The binder covers a patch of helices, strands and loops on its target, the Microcin J25-processing protein McjB C-terminal domain-containing protein from Actinomycetes. The patch mixes hydrophobic side chains, basic residues and accessible backbone. All structures and binding effects described here are computed, and none is measured.

Target sequence: MKARATALVKPAGNTFSGLPAAFSVLVAKVLGRQSPHRIRRVLTAVSRGARPATLAEAEAAHRAVLGSSVMMAGDGCLPRSIAVALLCRLRGRWPTWHVGAQIHPFRAHSWVVAEGVAVGETGDMSRWKSLITVGSQGDPR

Starting nanobody (VHH) sequence: QLQLVESGGGLVQAGGSMRLSCAASRNILMGLVGWHRQAPGKQRELVAKIFDTTTYYADSVKGRFTISRDNTKNTVYLQMNSLKVEDTAVYYCAADDMRRGASYWGQGTQVTVSS

The predicted pose of the binder on its target:
């Protein structure tokens, strides 16, 4: 009987190439400056053929994006979430990508979901209403 | 670095109309933009918000106020019709563009509705 889930231990001494993550972040920054219509269209096209990402795959992509030297402290959730989805796509997978809003407090946010979990987010996500969603084009599993 | 400037406020008679503008200093294509108001002695409240073409209105203004945007001018508008004395407030524009991790607020514009 396991008492609790063990936190993932980051590999010691291993350096994974940062080129795919850096590329994903650079493309995400460019795409994030576009209109909602264009972003939705591009991400829908890019997601074609990919299978849903597992939580572990999405979490690994999230860590790689946050660890990229191209991801600057002032970059917000939109380039981050797009980069995570793009990196998953380079690995043949797609998490569900969201943009949403809440009223109290007045805020917008962008995130990804894998296996029903909002990756890298804390707290209750039920307050957010999704306004844009780009999932994998296969049936939900 | 994103600046929001409200304009269009002033004095108007009850039943009248007024249009507020919120000009952004940079593109806000992925911006959630909202109009808030604060009457003397009251808390600031959201009046309307827009993301792309999706809109929301507070119950107190539904059917009378319309929010819209012109992305070529980086401007969001609030058309206020059938104004009532209780609409008197300072109106603030706010935006959250998600690219920079911050919300931005204008300095406000006074709207006064006289009976």
């Amino acid at each position: 009987m396991k008492a609790r889930a063990t936190a993932l231990v980051k590999p010691a001494g291993n350096t994974f190439s940062g080129l795919p993550a850096a590329f994903s972040v650079l493309v995400a920054k460019v795409l994030g400056r576009q209109s909602p219509h264009r972003i939705r269209r591009v991400l829908t096209a890019v997601s074609r053929g990919a299978r849903p990402a597992t939580l572990a795959e999405a979490e690994a992509a999230h860590r790689a994006v946050l660890g990229s030297s191209v991801m600057m402290a002032g970059d917000g959730c939109l380039p981050r979430s797009i980069a995570v989805a793009l990196l998953c796509r380079l690995r043949g997978r797609w998490p569900t990508w969201h943009v949403g809003a809440q009223i109290h407090p007045f805020r917008a946010h962008s995130w990804v979901v894998a296996e029903g979990v909002a990756v890298g987010e804390t707290g209750d996500m039920s307050r957010w209403k999704s306004l844009i969603t780009v999932g994998s084009q296969g049936d939900p599993r | 670095q994103l600046q929001l400037v409200e304009s269009g406020g002033g004095l108007v008679q009850a039943g009248g109309s007024m249009r507020l503008s919120c000009a952004a200093s940079r593109n806000i294509l992925m911006g959630l933009v909202g109009w808030h108001r604060q009457a003397p002695g009251k808390q600031r409240e959201l009046v309307a918000k827009i993301f792309d073409t999706t809109t929301y209105y507070a119950d107190s203004v539904k059917g009378r106020f319309t929010i819209s945007r012109d992305n070529t001018k980086n401007t969001v508008y609030l058309q206020m019709n059938s104004l009532k004395v209780e609409d008197t407030a300072v109106y603030y524009c706010a935006a959250d563009d998600m690219r920079r991790g911050a919300s931005y607020w204008g300095q406000g514009t006074q709207v006064t509705v006289s009976s």

Numbering runs sequentially along each chain, with no antibody scheme. Changes are always in the binder, and each variant is built on and compared with the current lead, initially the starting design.

Phe51 to Val, in CDR2, sends computed binding sharply down. The phenyl ring spans target Pro36, Val99, Leu131 and Ile132, whereas valine reaches only Leu131, probably leaving this hydrophobic site underfilled.

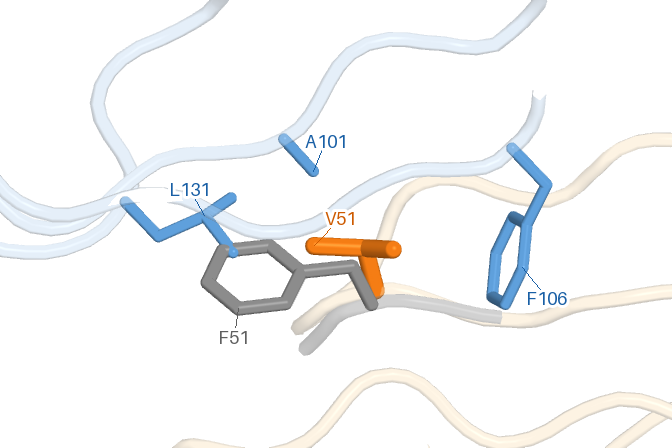
Phe51 to Val near target Ala101, Phe106 and Leu131, with the old side chain in gray overlaid on the new pose, the new one orange and target residues blue. Only one of the repeated predictions is pictured each time, with dashes for its possible hydrogen bonds; a bond that most other predictions lack is treated as absent in the text.

Phe51 to Pro is strongly disfavored by the calculation. The variant cannot be placed reliably, so its contacts are unknown. Proline removes the aromatic ring and may also distort the loop.

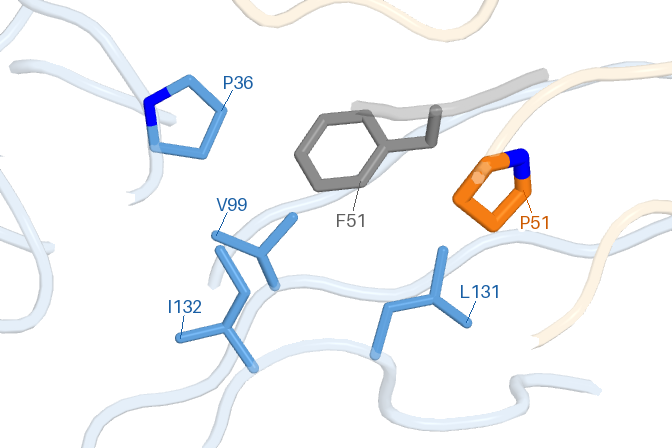
Phe51 to Pro, overlaid on the earlier pose beside target Pro36, Val99, Leu131 and Ile132.

Combining Leu29 to Ile, Phe51 to Leu, Asp96 to Asn and Asp97 to Asn gives a much poorer predicted binder. Leu51 loses target Pro36, and Ile29 in CDR1 loses target Gln34. In CDR3, Asn96 keeps the hydrogen bond to target Ala108, while position 97 stays uninvolved. Reduced packing is a plausible cause, but no change is isolated.

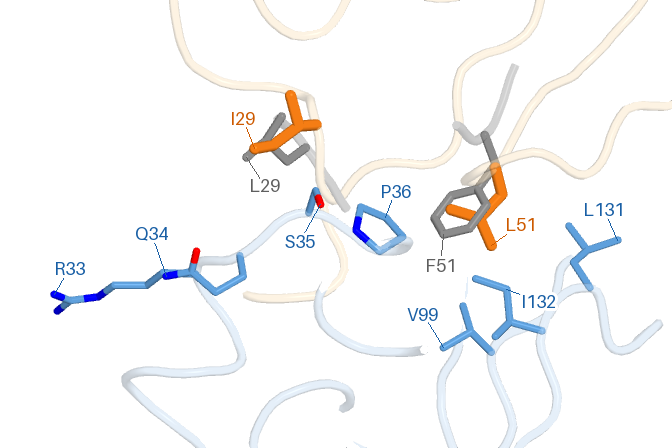
Phe51 to Leu and Leu29 to Ile, with target Gln34, Ser35, Pro36, Val99 and Leu131.

For Leu32 to Phe, Phe51 to Trp, Arg100 to Pro and Ser103 to Asp, the predicted effect is strongly negative. Trp51 keeps the old ring's partners, and Asp103 gains a salt bridge to target Arg107. However, Phe32 loses target Phe106 and Arg107, and CDR3 loses backbone hydrogen bonds to target Gly76 and Leu78, perhaps because proline constrains the loop.

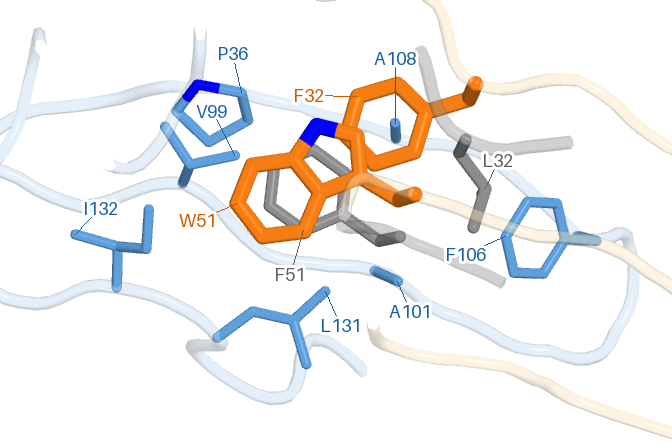
Phe51 to Trp and Leu32 to Phe, with target Pro36, Val99, Phe106, Ala108 and Leu131.

With Phe51 to His, computed binding goes down steeply. No dependable pose emerges, but a smaller, more polar ring presumably suits the hydrophobic site poorly.

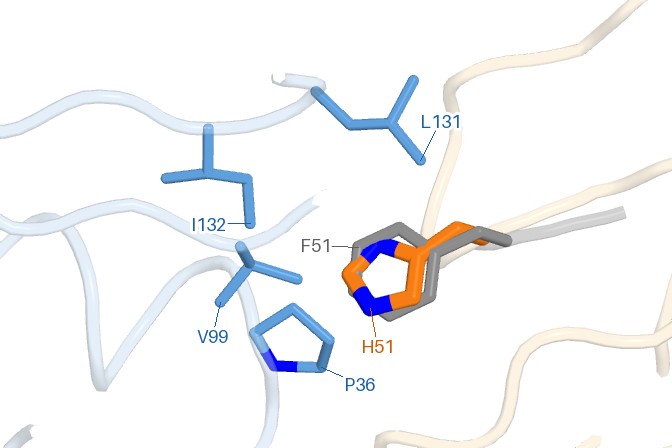
Phe51 to His beside target Pro36, Val99, Leu131 and Ile132.

Asp96 to Val is favored by the calculation and becomes the current lead. Valine trades a hydrogen bond to the backbone of target Ala108 for nonpolar contact with target Phe106. Binder Arg99 and Arg100 also gain hydrogen bonds to the target backbone at Cys77, Leu78 and Gly74. A better-seated CDR3 may outweigh the contacts that CDR1 loses.

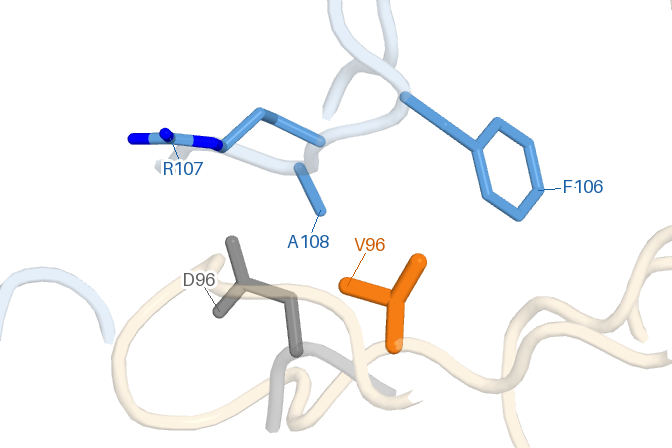
Asp96 to Val beside target Phe106, Arg107 and Ala108.

Ser103 to Leu, in CDR3, makes a far poorer predicted binder. Leucine still touches target Phe106 but lacks the hydroxyl to hydrogen-bond with its backbone. Binder Arg99 also loses its backbone bonds to target Cys77 and Leu78, suggesting that serine supports this particular loop arrangement.

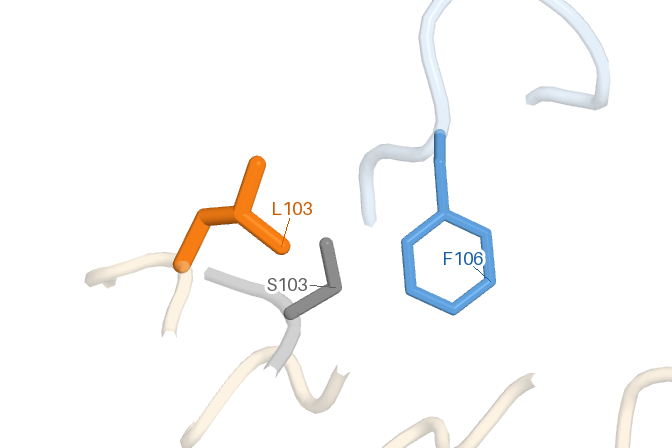
Ser103 to Leu beside target Phe106.

Together, Gly31 to Val, Val96 to Ile and Gly101 to Phe are heavily disfavored by the calculation. Val31 finds no steady partner, and Ile96 adds contact with target Arg107. Phe101 lies against target Leu78, Val99 and His109, but glycine's backbone hydrogen bond to target Ala108 disappears. The added packing apparently does not compensate.

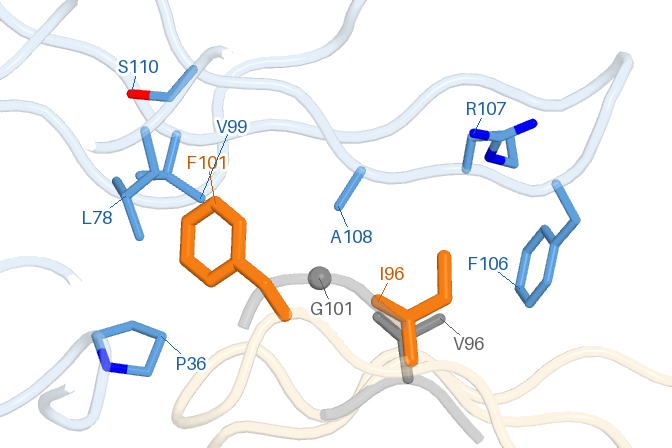
Gly101 to Phe and Val96 to Ile, with the old binder overlaid on the new pose near target Leu78, Val99, Phe106 and Ala108.

Gly101 to Met alone has a large negative predicted effect. Methionine touches target Cys77, Ala108 and His109, yet the backbone bond to Ala108 again breaks, as does the bond from binder Arg99 to target Leu78. This loop arrangement seems to leave little room for a side chain.

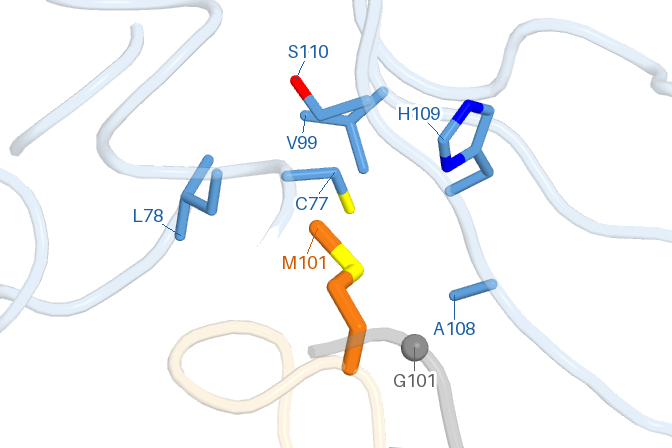
Gly101 to Met among target Cys77, Leu78, Ala108 and His109.

Gly101 to Val drives computed binding far down. The residue's backbone bonds to target Gly74 instead of Ala108, and CDR3 loses hydrogen bonds to target Cys77, Leu78 and Phe106. The branched side chain probably displaces the loop.

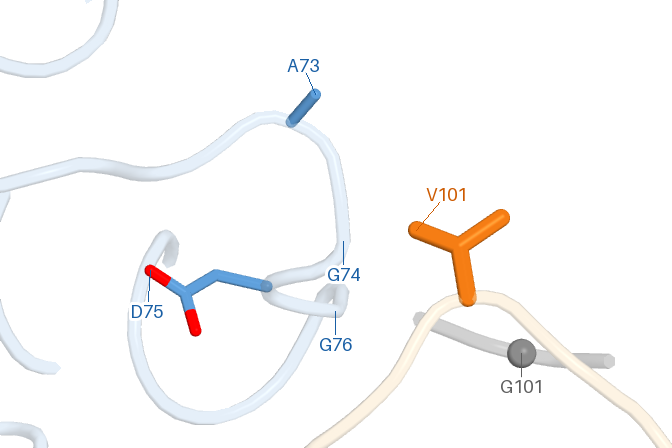
Gly101 to Val, with the old binder overlaid on the new pose beside target Ala73 through Gly76.

Val96 to Ser yields a poorer predicted binder. Serine hydrogen-bonds to target Ala108, as aspartate does, but gives up target Phe106. Binder Arg99 and Gly101 lose backbone pairing with the target, so valine's advantage here may lie in positioning its neighbors.

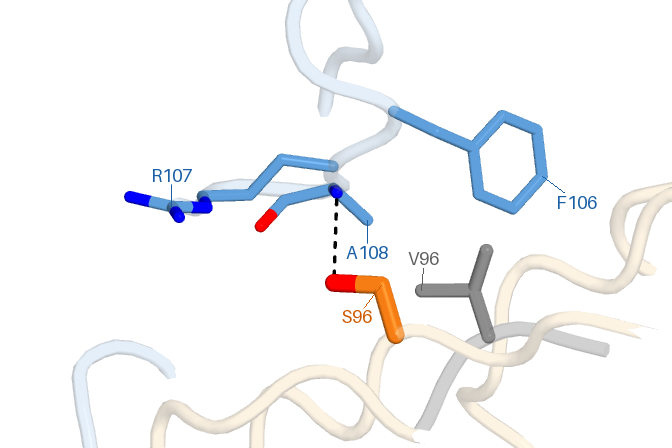
Val96 to Ser beside target Phe106, Arg107 and Ala108.

With Gly31 to Asn, Val96 to Asp, Arg99 to Asn and Gly101 to Asp, computed binding goes up, and this variant becomes the current lead. The pose shifts, and both aspartates form salt bridges with target Arg4. Asp101 hydrogen-bonds to the backbone of target Cys77, and Asp96 to that of Ala108. Asn99 keeps a bond to target Gly32 while removing a positive charge beside target Arg33, and Asn31 has no stable contact. Better charge matching in a new pose may explain why position 101 now accepts a side chain, though the credit belongs to the set.

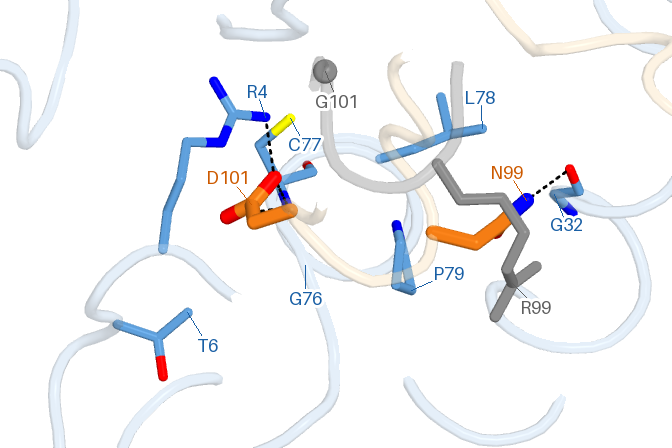
Arg99 to Asn and Gly101 to Asp, with target Arg4, Gly32, Gly76 and Cys77.

Leu29 to Phe, Asn99 to Gly, Arg100 to Asn and Ser103 to Leu leave computed binding essentially unchanged, and the current lead stays. Phe29 keeps leucine's partners, while Gly99 loses target Gly32 and Arg33 but retains its backbone bond to Gly76. Asn100 removes a like charge near target Arg33, and Leu103 meets target Phe106. Gains and losses may cancel.

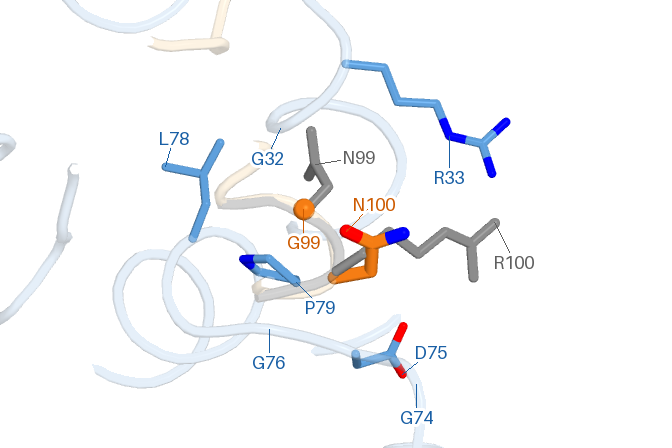
Asn99 to Gly and Arg100 to Asn, with target Gly32, Arg33 and Gly74 through Gly76.

The predicted effect of Tyr56 to Asn, Arg100 to Phe and Tyr104 to Asn is negative. Asn56, in CDR2, loses the tyrosine's contact with target Ile103. Phe100 only grazes the target, and position 104 has no lasting contact either way. The missing Tyr56 ring is a plausible but unisolated cause.

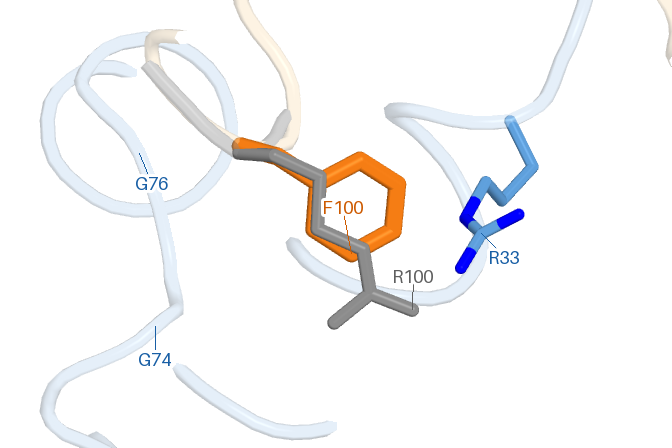
Arg100 to Phe near target Arg33, Gly74 and Gly76.

Leu29 to Arg, Lys49 to Arg and Ser103 to Leu produce a better predicted binder, which becomes the current lead. Arg29 hydrogen-bonds to the backbone of target Arg33, and Arg49 preserves lysine's contacts with target Gln102 and Phe106. Leu103 exchanges a backbone bond to target Lys2 for contact with Phe106, while binder Asp96 gains a salt bridge to target Arg107. Leucine may be tolerated now because the shifted pose already lacks serine's bond to target Phe106.

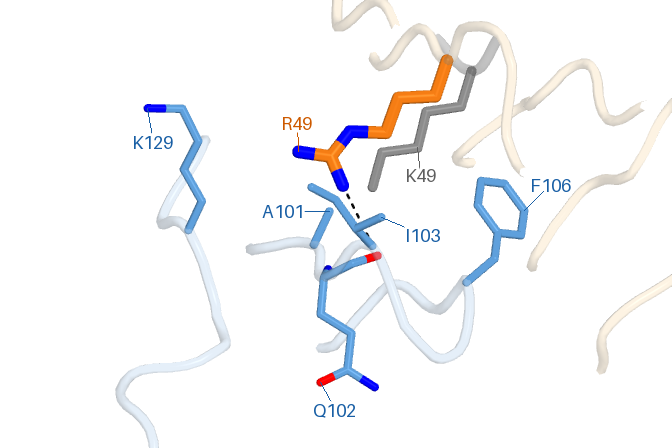
Lys49 to Arg near target Gln102, Ile103, Phe106 and Lys129.

Arg29 to Asn, Thr54 to Asp, Asn99 to Tyr and Arg100 to Asn have a roughly neutral predicted effect and are not carried forward. Asp54 forms a salt bridge with target Lys129, and Tyr99 spreads over target Lys29, Gly32, Arg33 and Pro79. Binder positions 29 and 49 lose their hydrogen bonds to the target backbone, possibly offsetting those gains.

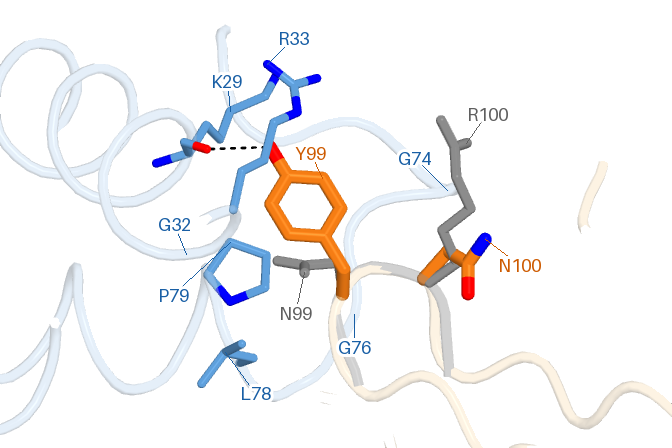
Asn99 to Tyr and Arg100 to Asn, with target Lys29, Gly32, Arg33, Gly76 and Pro79.

The best design overall carries Leu29 to Arg, Gly31 to Asn, Lys49 to Arg, Arg99 to Asn, Gly101 to Asp and Ser103 to Leu, with position 96 back at aspartate. It is a far better predicted binder than the start, and its interface is modelled with confidence.

Final sequence: QLQLVESGGGLVQAGGSMRLSCAASRNIRMNLVGWHRQAPGKQRELVARIFDTTTYYADSVKGRFTISRDNTKNTVYLQMNSLKVEDTAVYYCAADDMNRDALYWGQGTQVTVSS

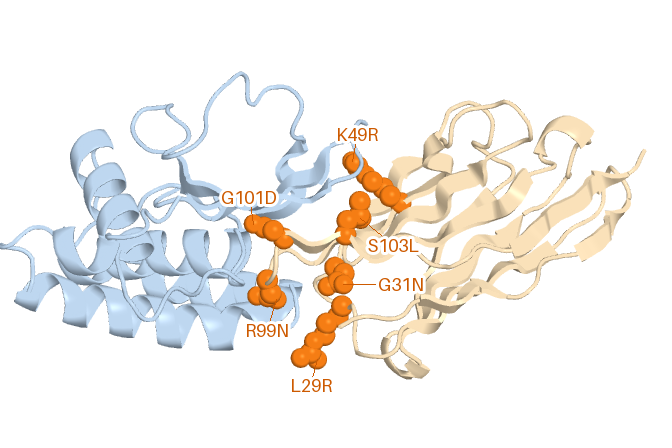
The whole final complex, with the target pale blue, the binder pale orange and side chains that differ from the start as orange spheres.

Against this target, the predictions favor phenylalanine at binder position 51, spanning target Pro36, Val99, Leu131 and Ile132. Every replacement tried is disfavored, although leucine and tryptophan appear only alongside other changes. The preferred model also surrounds target Ile103 and Phe106 with binder Leu32, His36, Leu46, Arg49, Tyr56 and Leu103. Binder Met30 and Met98, never varied, supply nonpolar contact around target Leu78.

In CDR3, the calculation favors hydrogen bonds to the target backbone at Gly76 through Leu78 and at Ala108, with the acidic and neutral set of binder Asp96, Asn99 and Asp101 facing a basic surface. It disfavors hydrophobic side chains at binder position 101, and added packing that costs the loop its backbone bonds. The predicted preferences at binder positions 96 and 103 appear to depend on the pose, so these residues are best judged together with the rest of the loop.